The target is an ABC transporter substrate-binding protein from Aeromonas, possibly a single domain of it.

Target sequence: RSAQARMLGPVERLGIPVFYSEPTDFASLATEMRSLGHLLGLTPRADEQARAYLTRLDALAARYGEPKPLSVFYQLWYPPLTSVNNSTWPGQAITLCGGRNIMATTGAAYPQVGLEQVIKANPGLILAGGQDPSVLDHWRQWPMLDAVKHQRLALINADELHRFTPRALNAVEQICEAIEDAHTGQGAD

Starting minibinder sequence: GIRYIVPLPEFEVPPDEELDDELLEELADLIFEFLDDLYGPVDFEPPSDDLDDELREVLESFNPDPNYVVFALPIINEDGERVILAQEFVKR

Computed backbone of the complex, before any changes:
């Protein structure tokens, strides 16, 4: 973000507008889609696509948004063990789906986290982004964790979540399904 | 002239060591994939292959950064306006 402004800002002295886009949450993506579409000559299509996106976002929130007593840890990277706070789209997705991100309020968006800290918090669900389920294997060393004990370790297609496009809602839906399954499984125990 | 410069969201894929025609085509494909994800297929005309004075002046006005490369893709939008789509990539 600051690199864009630093590198491109001087071009404004030529009298050519620079339109920076930075959607900060899922709802603001619709505004950014409309704005960019206007610049590209796609206003009617951009309006239609933004409305379709918001309709899907609202439907996910309506279906999955009831708060659940389910704590969630999102593994962004390991090693080192790294998570996300609620300023990030994965953190916001957890909240939208009714879960509670155990790292929600850390000051850093992508905090490094100690394994002992996660074990003490004992999340009911552990999520990781990626294609390789083995990134979650190291958690199985800790069978006392609720997420491990009940096999609530899930992969999410992170590529879709880190792109600022409507495809991110596919990853949101995966997160919502994982949270719903974990919550329902809590009752079945 | 150039109507707008539109910096696109950052892509996390680092480029190769060598900036050749094959890499430039891949970067352009990424930009059009992003636009297709937003709006479906777009029908933008590529600009002429001539480097005019206005485009050169824009490219020369970017602040260099030793850690980043700016890829600038000029297009003609569906209103017939010339727009630069700008994308930053991390240098290795």
């Amino acid at each position: 973000r600051s690199a864009q402004a630093r590198m491109l800002g001087p071009v404004e002295r030529l009298g050519i507008p620079v339109f920076y886009s930075e959607p900060t949450d899922f709802a603001s993506l619709a505004t950014e889609m409309r704005s960019l579409g206007h610049l590209l000559g796609l206003t009617p299509r951009a309006d239609e696509q933004a409305r379709a996106y918001l309709t899907r976002l609202d439907a996910l929130a309506a279906r999955y948004g009831e708060p659940k007593p389910l704590s969630v840890f999102y593994q962004l990277w390991y090693p080192p063990l790294t998570s996300v706070n609620n300023s990030t789209w994965p953190g916001q997705a957890i909240t939208l789906c009714g879960g509670r991100n155990i790292m929600a309020t850390t000051g850093a968006a992508y905090p490094q986290v100690g394994l002992e800290q996660v074990i003490k918090a004992n999340p009911g669900l552990i999520l990781a982004g990626g294609q390789d389920p083995s990134v979650l294997d190291h958690w199985r060393q800790w069978p006392m964790l609720d997420a491990v004990k009940h096999q609530r370790l899930a992969l999410i297609n992170a590529d879709e979540l880190h792109r600022f496009t409507p495809r991110a809602l596919n990853a949101v839906e995966q997160i919502c399904e994982a949270i719903e399954d974990a919550h329902t499984g809590q009752g079945a125990d | 002239g150039i109507r707008y410069i539109v910096p696109l969201p950052e892509f996390e894929v680092p480029p190769d060591e060598e900036l050749d025609d094959e890499l430039l085509e891949e970067l352009a494909d990424l930009i059009f994939e992003f636009l297709d994800d937003l709006y479906g297929p777009v029908d933008f005309e590529p600009p002429s292959d001539d480097l005019d004075d206005e485009l050169r002046e824009v490219l020369e006005s970017f602040n260099p950064d030793p850690n980043y490369v700016v890829f600038a893709l000029p297009i003609i939008n569906e209103d017939g306006e010339r727009v630069i789509l700008a994308q930053e990539f991390v240098k290795r």

All structures and binding effects described here are computed predictions, and none has been measured.

The first variant makes the mutation L27→K in the binder's first helix, where L27 has no lasting contact with the target. The model predicts improved affinity, and the variant becomes the running best. K27 makes no lasting contact either, and binder P7 and N63 lose some of theirs, so the contacts do not explain the gain.

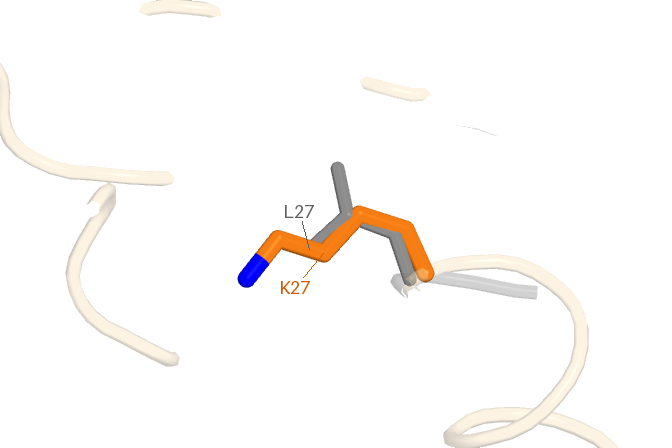
L27→K, with no target residue near enough to draw; close-ups show the old side chain in gray, the new in orange and target residues in blue. In every panel, a dashed line is a polar contact in that particular model; only those that persist from model to model count as bonds in the text.

S61→D changes a second-helix serine that grazes target P10, V11 and L14, while Q87→M changes a third-strand glutamine that grazes target M7. The pair appears detrimental to predicted binding and is dropped. D61 only brushes P10, and M87 loses touch with the target. A charge may sit poorly against this nonpolar patch, though either mutation could be responsible.

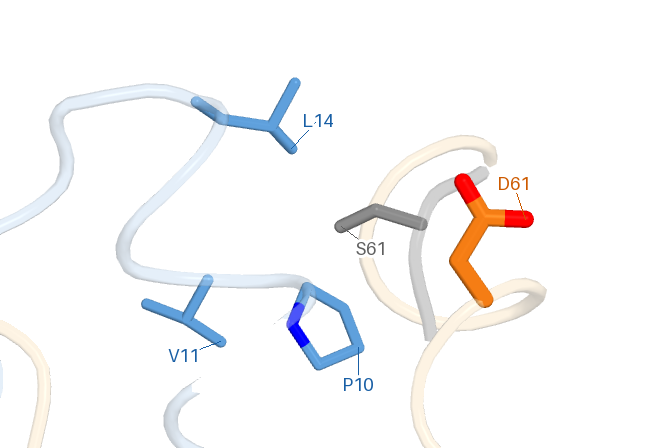
S61→D beside target P10, V11 and L14.

G40→R replaces a loop glycine lightly touching target R45. It comes with E88→Q in the third strand, where the glutamate forms a salt bridge with target R6 and rests against M7. By the model's reckoning, this is a far weaker binder than the running best. It cannot be placed reliably on the target, so its contacts are unknown. Losing the salt bridge, losing glycine's flexibility and putting one arginine near another are all plausible costs.

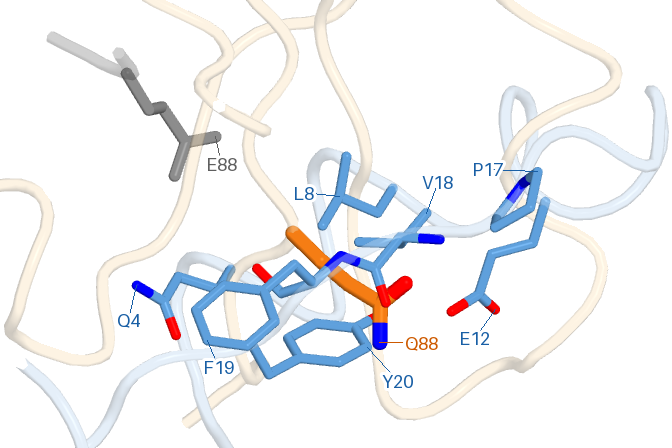
E88→Q laid onto the earlier design's pose, with target residues including Q4, L8 and F19.

D37→F removes a first-helix aspartate that forms salt bridges with target R163 and R167 and lies against T165. Compared with the running best, it produces much looser predicted binding. Again no dependable pose emerges. This mutation comes alone, so position 37 clearly matters to the model, probably because a bulky, uncharged ring cannot replace a carboxylate between arginines.

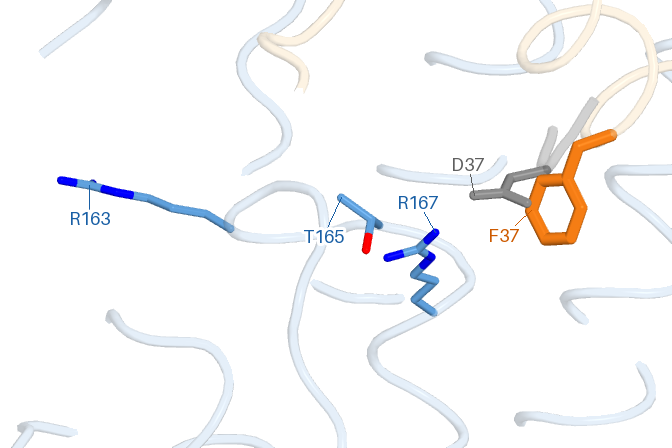
D37→F with target R163, T165 and R167.

F44→K and F62→L alter loop phenylalanines, the first resting on target L40 and L42, the second on target V11. Together they are predicted to be strongly unfavorable for binding. The model is unsure where this variant sits. Lysine is a poor partner for leucines, and leucine covers less surface than phenylalanine, so both changes may erode hydrophobic contact.

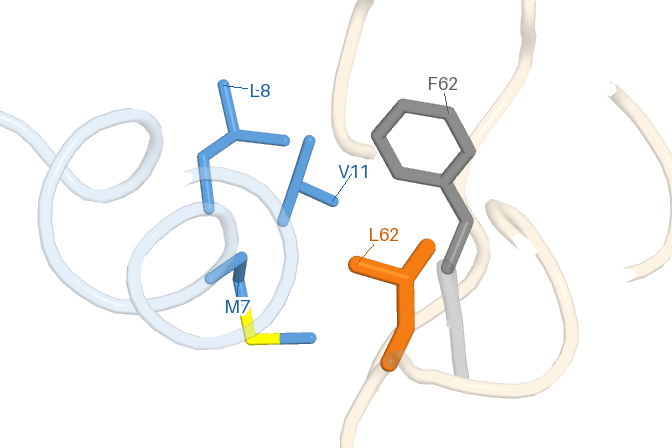
F62→L with target M7, L8 and V11.

The next variant combines E10→L, at a loop position clear of the target; E33→D, at a first-helix position skimming target R163; and Y68→E, at a second-strand position lying against target R6. The computed verdict is inconsequential, and the running best stays. L10 and D33 make no persistent contact, and E68 just reaches target M7. These positions seem tolerant, although opposing effects could cancel.

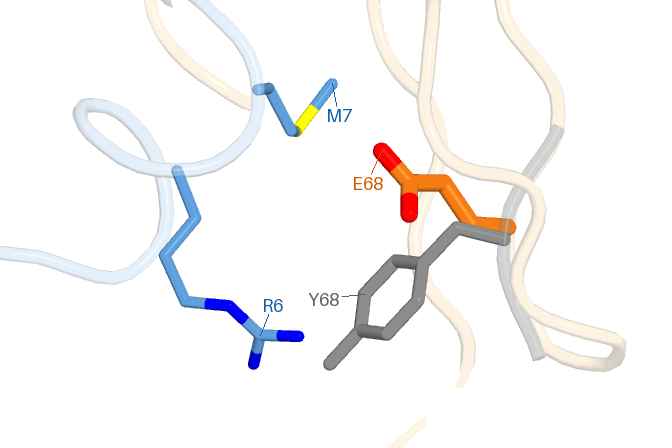
Y68→E with target R6 and M7.

F34→E replaces a first-helix ring that presses against target T165. Predicted affinity weakens, and the mutation is discarded. E34 makes only glancing contact with T165. Although target R163 is nearby, this position seems to need a broad surface more than a negative charge.

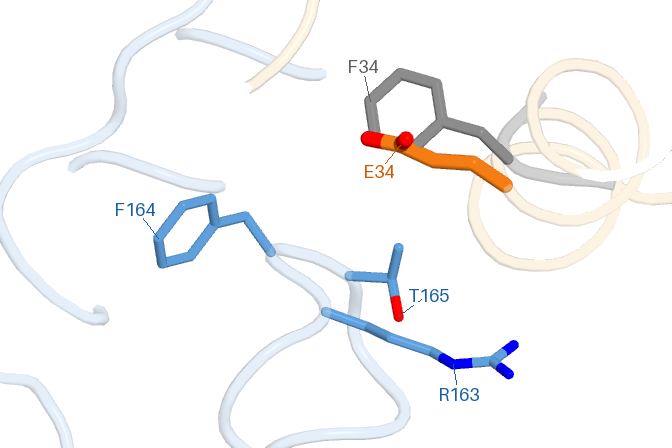
F34→E with target R163, F164 and T165.

F34→Y changes that same ring on target T165, alongside R3→K in the first strand, where the arginine brushes target P17. The pair appears beneficial to predicted binding and joins the running best. Y34 keeps the T165 contact, and K3 lightly touches target I16 and P17. Elsewhere, binder Y4 gains target F19, and binder S61 gains target V11 as binder I5 loses it. The result fits a preference for an aromatic at 34, but neither mutation can take sole credit.

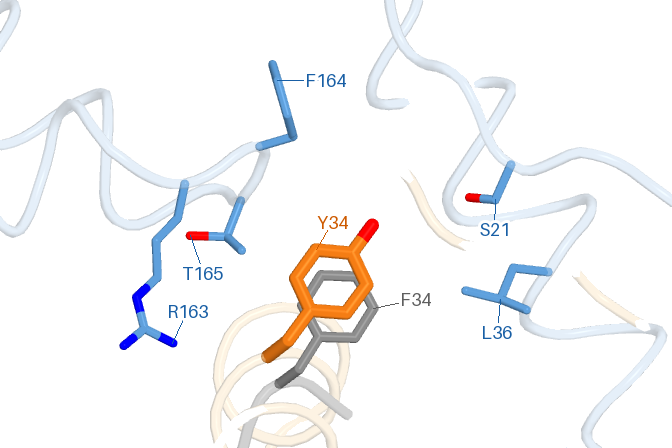
F34→Y with target S21, L36, R163, F164 and T165.

L8→Y enlarges a loop residue grazing target Q4, S21 and L36. E78→K reverses the charge of another loop residue, which contacts target G41 and L42 and shares a backbone hydrogen bond with L40. The model rates this a weaker binder than the running best. Y8 settles against S21, but neighboring binder P7 loses its backbone hydrogen bond to that residue. K78 keeps the L40 bond and the G41 contact but loses L42. The larger ring may disturb the end of the strand, though the lysine could also contribute.

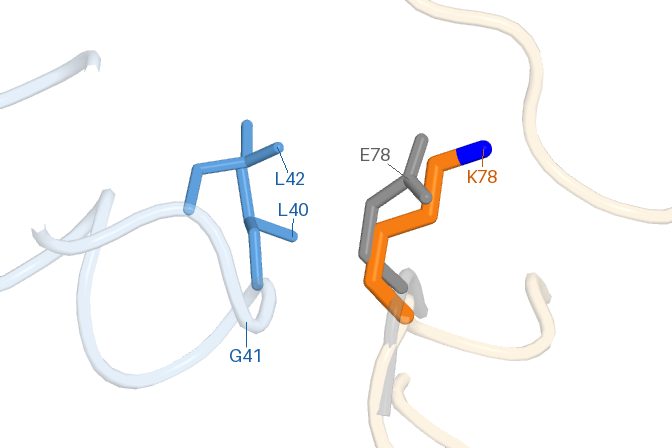
E78→K with target L40, G41 and L42.

F11→Q changes a loop residue that stays off the target, L38→E a first-helix residue against target T165, and E57→K a second-helix residue against target L14. The combination produces much looser predicted binding than the running best. Q11 brushes target R163, E38 contacts target P166 instead of T165, and K57 scarcely reaches L14. Binder P7 and P9 also lose their hold on target S21. Placing a charge in the largely nonpolar surroundings of position 38 is a plausible cause, but it is not tested alone.

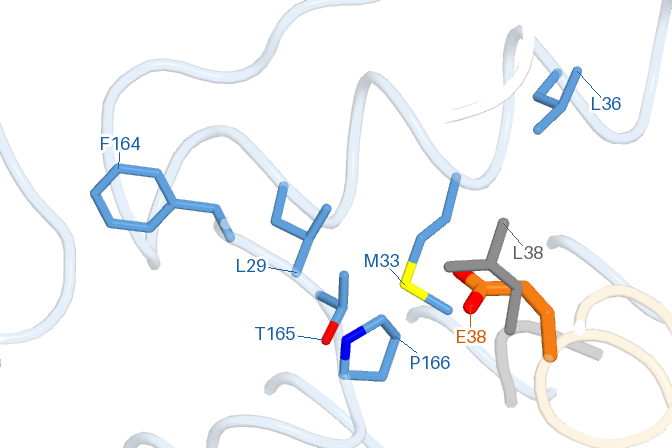
L38→E with target L29, M33, L36, F164, T165 and P166.

I5→K alters a first-strand residue that rests on target I16 and pairs through backbone hydrogen bonds with target P17 and F19. With it come the loop mutations E12→N, at a residue grazing target H162, and V42→M, at one grazing target L42 and R45. The set is predicted to be highly unfavorable for binding. No trustworthy pose results. Lysine can make the same backbone bonds, so if position 5 is responsible, the likely problem is a charged side chain on a hydrophobic surface.

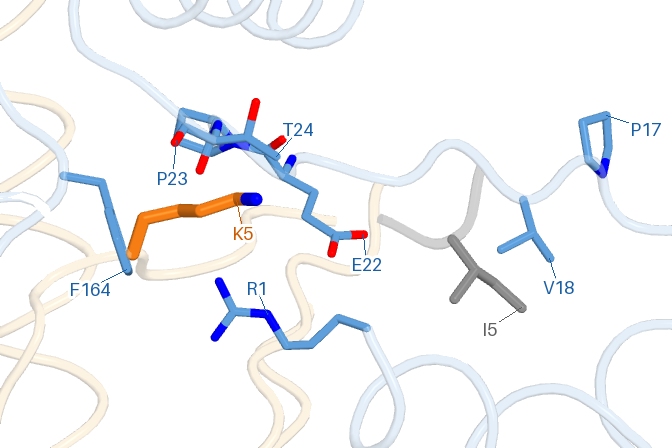
I5→K laid onto the earlier design's pose, with target residues including P17, V18 and F164.

K3→I changes the first-strand lysine skimming target I16 and P17, and E12→D shortens the loop glutamate just touching target H162. The computed verdict is detrimental, so neither is kept. D12 loses contact, while I3 lies against target V11, I16 and V18 and forms backbone hydrogen bonds with P17 and F19, largely taking over the role of binder I5. The strand apparently slips in register, changing which residues pair across the interface. A well-seated new side chain need not improve the whole design.

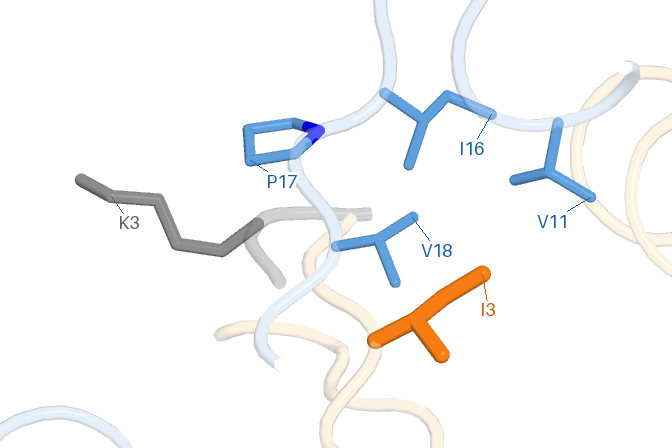
K3→I with the old binder laid onto the new pose, showing target V11, I16, P17 and V18.

Y4→V shrinks a first-strand residue lying on target F19 and L39. Y39→F removes the hydroxyl from a first-helix tyrosine that hydrogen-bonds to the backbone of target M33 and G37 and nestles among M33, L36, G37, L42 and A46. E78→G strips the side chain from the loop residue that contacts target G41 and L42 and bonds to the L40 backbone. Predicted affinity improves, and all three mutations enter the running best.

The pose shifts. V4 now makes the backbone bonds to target P17 and F19 and touches V18, while binder I5 turns to target L39 and L40 and binder K3 meets target F19. F39 keeps the tyrosine's nonpolar contacts, and G78 keeps the backbone bond. Valine favors strands and may stabilize the new register, though the mutations cannot be credited separately.

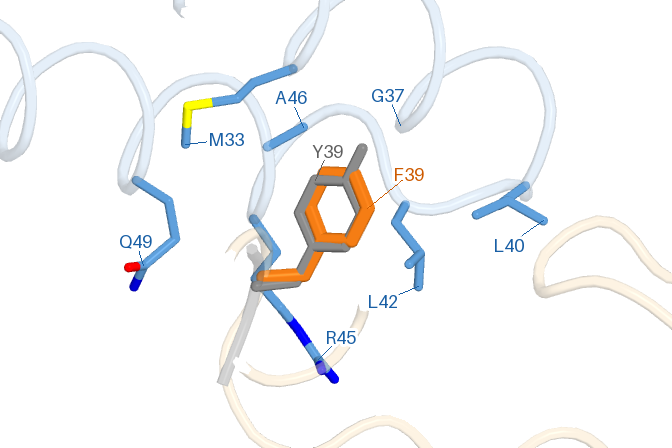
Y39→F with target M33, G37, L40, L42, R45, A46 and Q49.

P7→L replaces the proline just after the first strand, whose backbone now hydrogen-bonds to target R163. It appears severely detrimental to predicted binding. The pose moves, with L7 contacting target L8 and Y20 and pairing with the backbone of F19 and S21, while binder V4 loses its bonds to target P17 and F19. Proline has no backbone NH to donate, so it may end the pairing at the appropriate place, whereas leucine lets the strand slide.

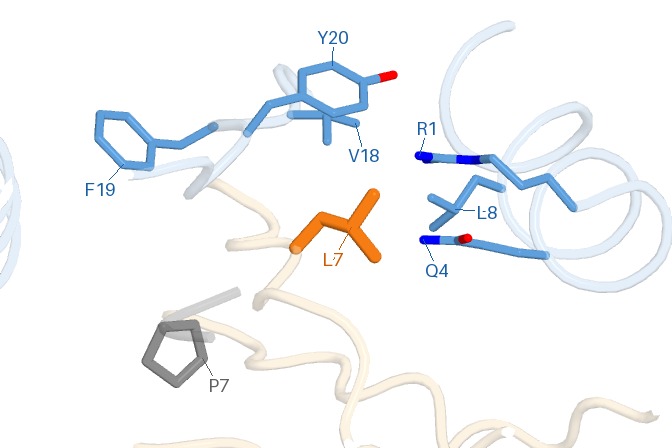
P7→L with the old binder laid onto the new pose, showing target residues including L8, F19 and Y20.

E10→P alters a loop glutamate in light contact with target Q4. By the model's reckoning, the variant is about as good a binder as the running best, and it is not adopted. The proline also grazes Q4, though binder E88 loses its contact there. As the earlier leucine suggested, position 10 seems to ask little of its side chain.

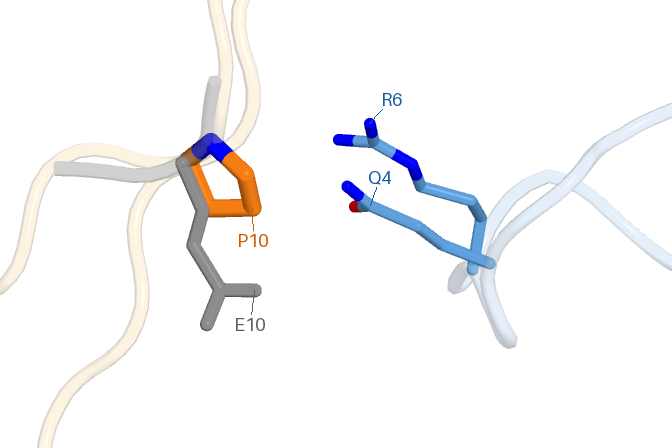
E10→P with target Q4 and R6.

I2→P changes the residue just before the first strand, which brushes target I16 and P17. It produces much looser predicted binding than the running best. The proline keeps those faint contacts, but binder P7, L8 and Y34 lose interactions with target R163, while binder D37 and L38 gain target T165. Local contacts do not explain so large a loss; proline may constrain the start of the strand, with effects farther along.

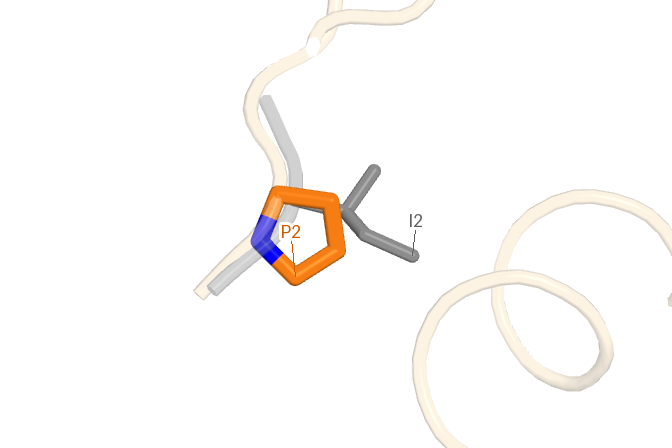
I2→P, with no target residue near enough to draw.

P7→L, at the proline bonded to target R163, is now combined with S61→A, at the helix serine grazing target P10, V11 and L14, and D79→N, at a loop aspartate against target G41. The combination is predicted to be very unfavorable for binding. A61 and N79 make no lasting contact, and L7 again pairs with target F19 and S21 in a shifted pose. Since P7→L does much the same alone, it probably accounts for the loss.

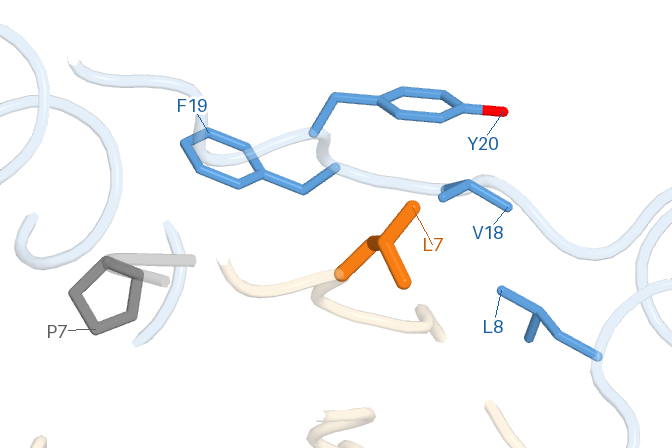
P7→L with the old binder laid onto the new pose, showing target L8, V18, F19 and Y20.

I2→P and S61→A are paired, changing the isoleucine that skims target I16 and P17 and the serine that skims target P10, V11 and L14. The computed verdict is strongly detrimental. The new proline only brushes I16, and A61 rests on V11, while binder P7 and L8 again lose target R163. This resembles I2→P alone and says little about the alanine.

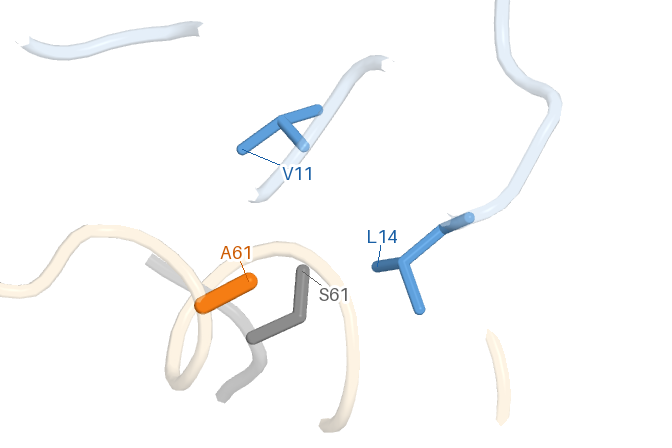
S61→A with target V11 and L14.

The overall best design carries R3→K, Y4→V, L27→K, F34→Y, Y39→F and E78→G. It is predicted to bind far better than the starting design, and the model is confident of its interface.

Final sequence: GIKVIVPLPEFEVPPDEELDDELLEEKADLIFEYLDDLFGPVDFEPPSDDLDDELREVLESFNPDPNYVVFALPIINGDGERVILAQEFVKR

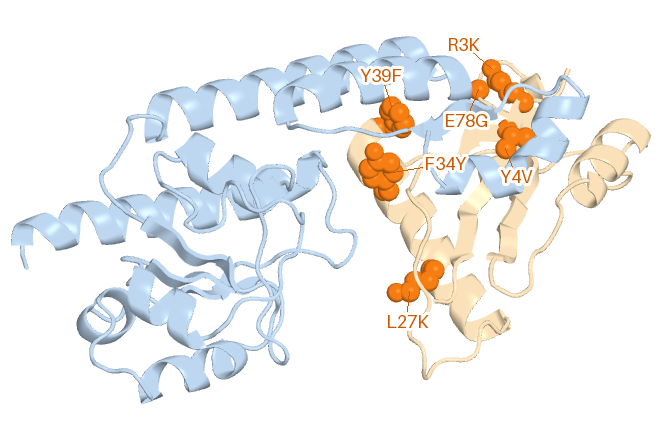
The final complex, with the target pale blue, the binder pale orange and side chains that differ from the start shown as orange spheres.

The predictions favor a binder whose first strand pairs with the target's strand in a well-defined register. Binder V4 and V6 make backbone hydrogen bonds to target P17, F19 and S21, hydrophobic I5 covers target L36, L39 and L40, and a proline at 7 ends the strand and bonds to target R163.

In the first helix, they favor an aromatic at 34 against target L161, R163 and T165, an aspartate at 37 beside target R167, a nonpolar residue at 38 on target P166, and a ring at 39 among target M33, L36, L42 and A46. Binder F44 and F62 cover target L40 and L42, and L8 and V11, respectively, though they are tested only together. Position 78 bonds to target L40 through its backbone and can do without a side chain, while position 10 tolerates varied residues.

The clearest things to avoid, each predicted to weaken binding on its own, are proline at 2, leucine at 7, glutamate at 34 and phenylalanine at 37. Combined mutations also argue, less firmly, against charges at 5, 38, 44 and 61, which face largely hydrophobic parts of the target.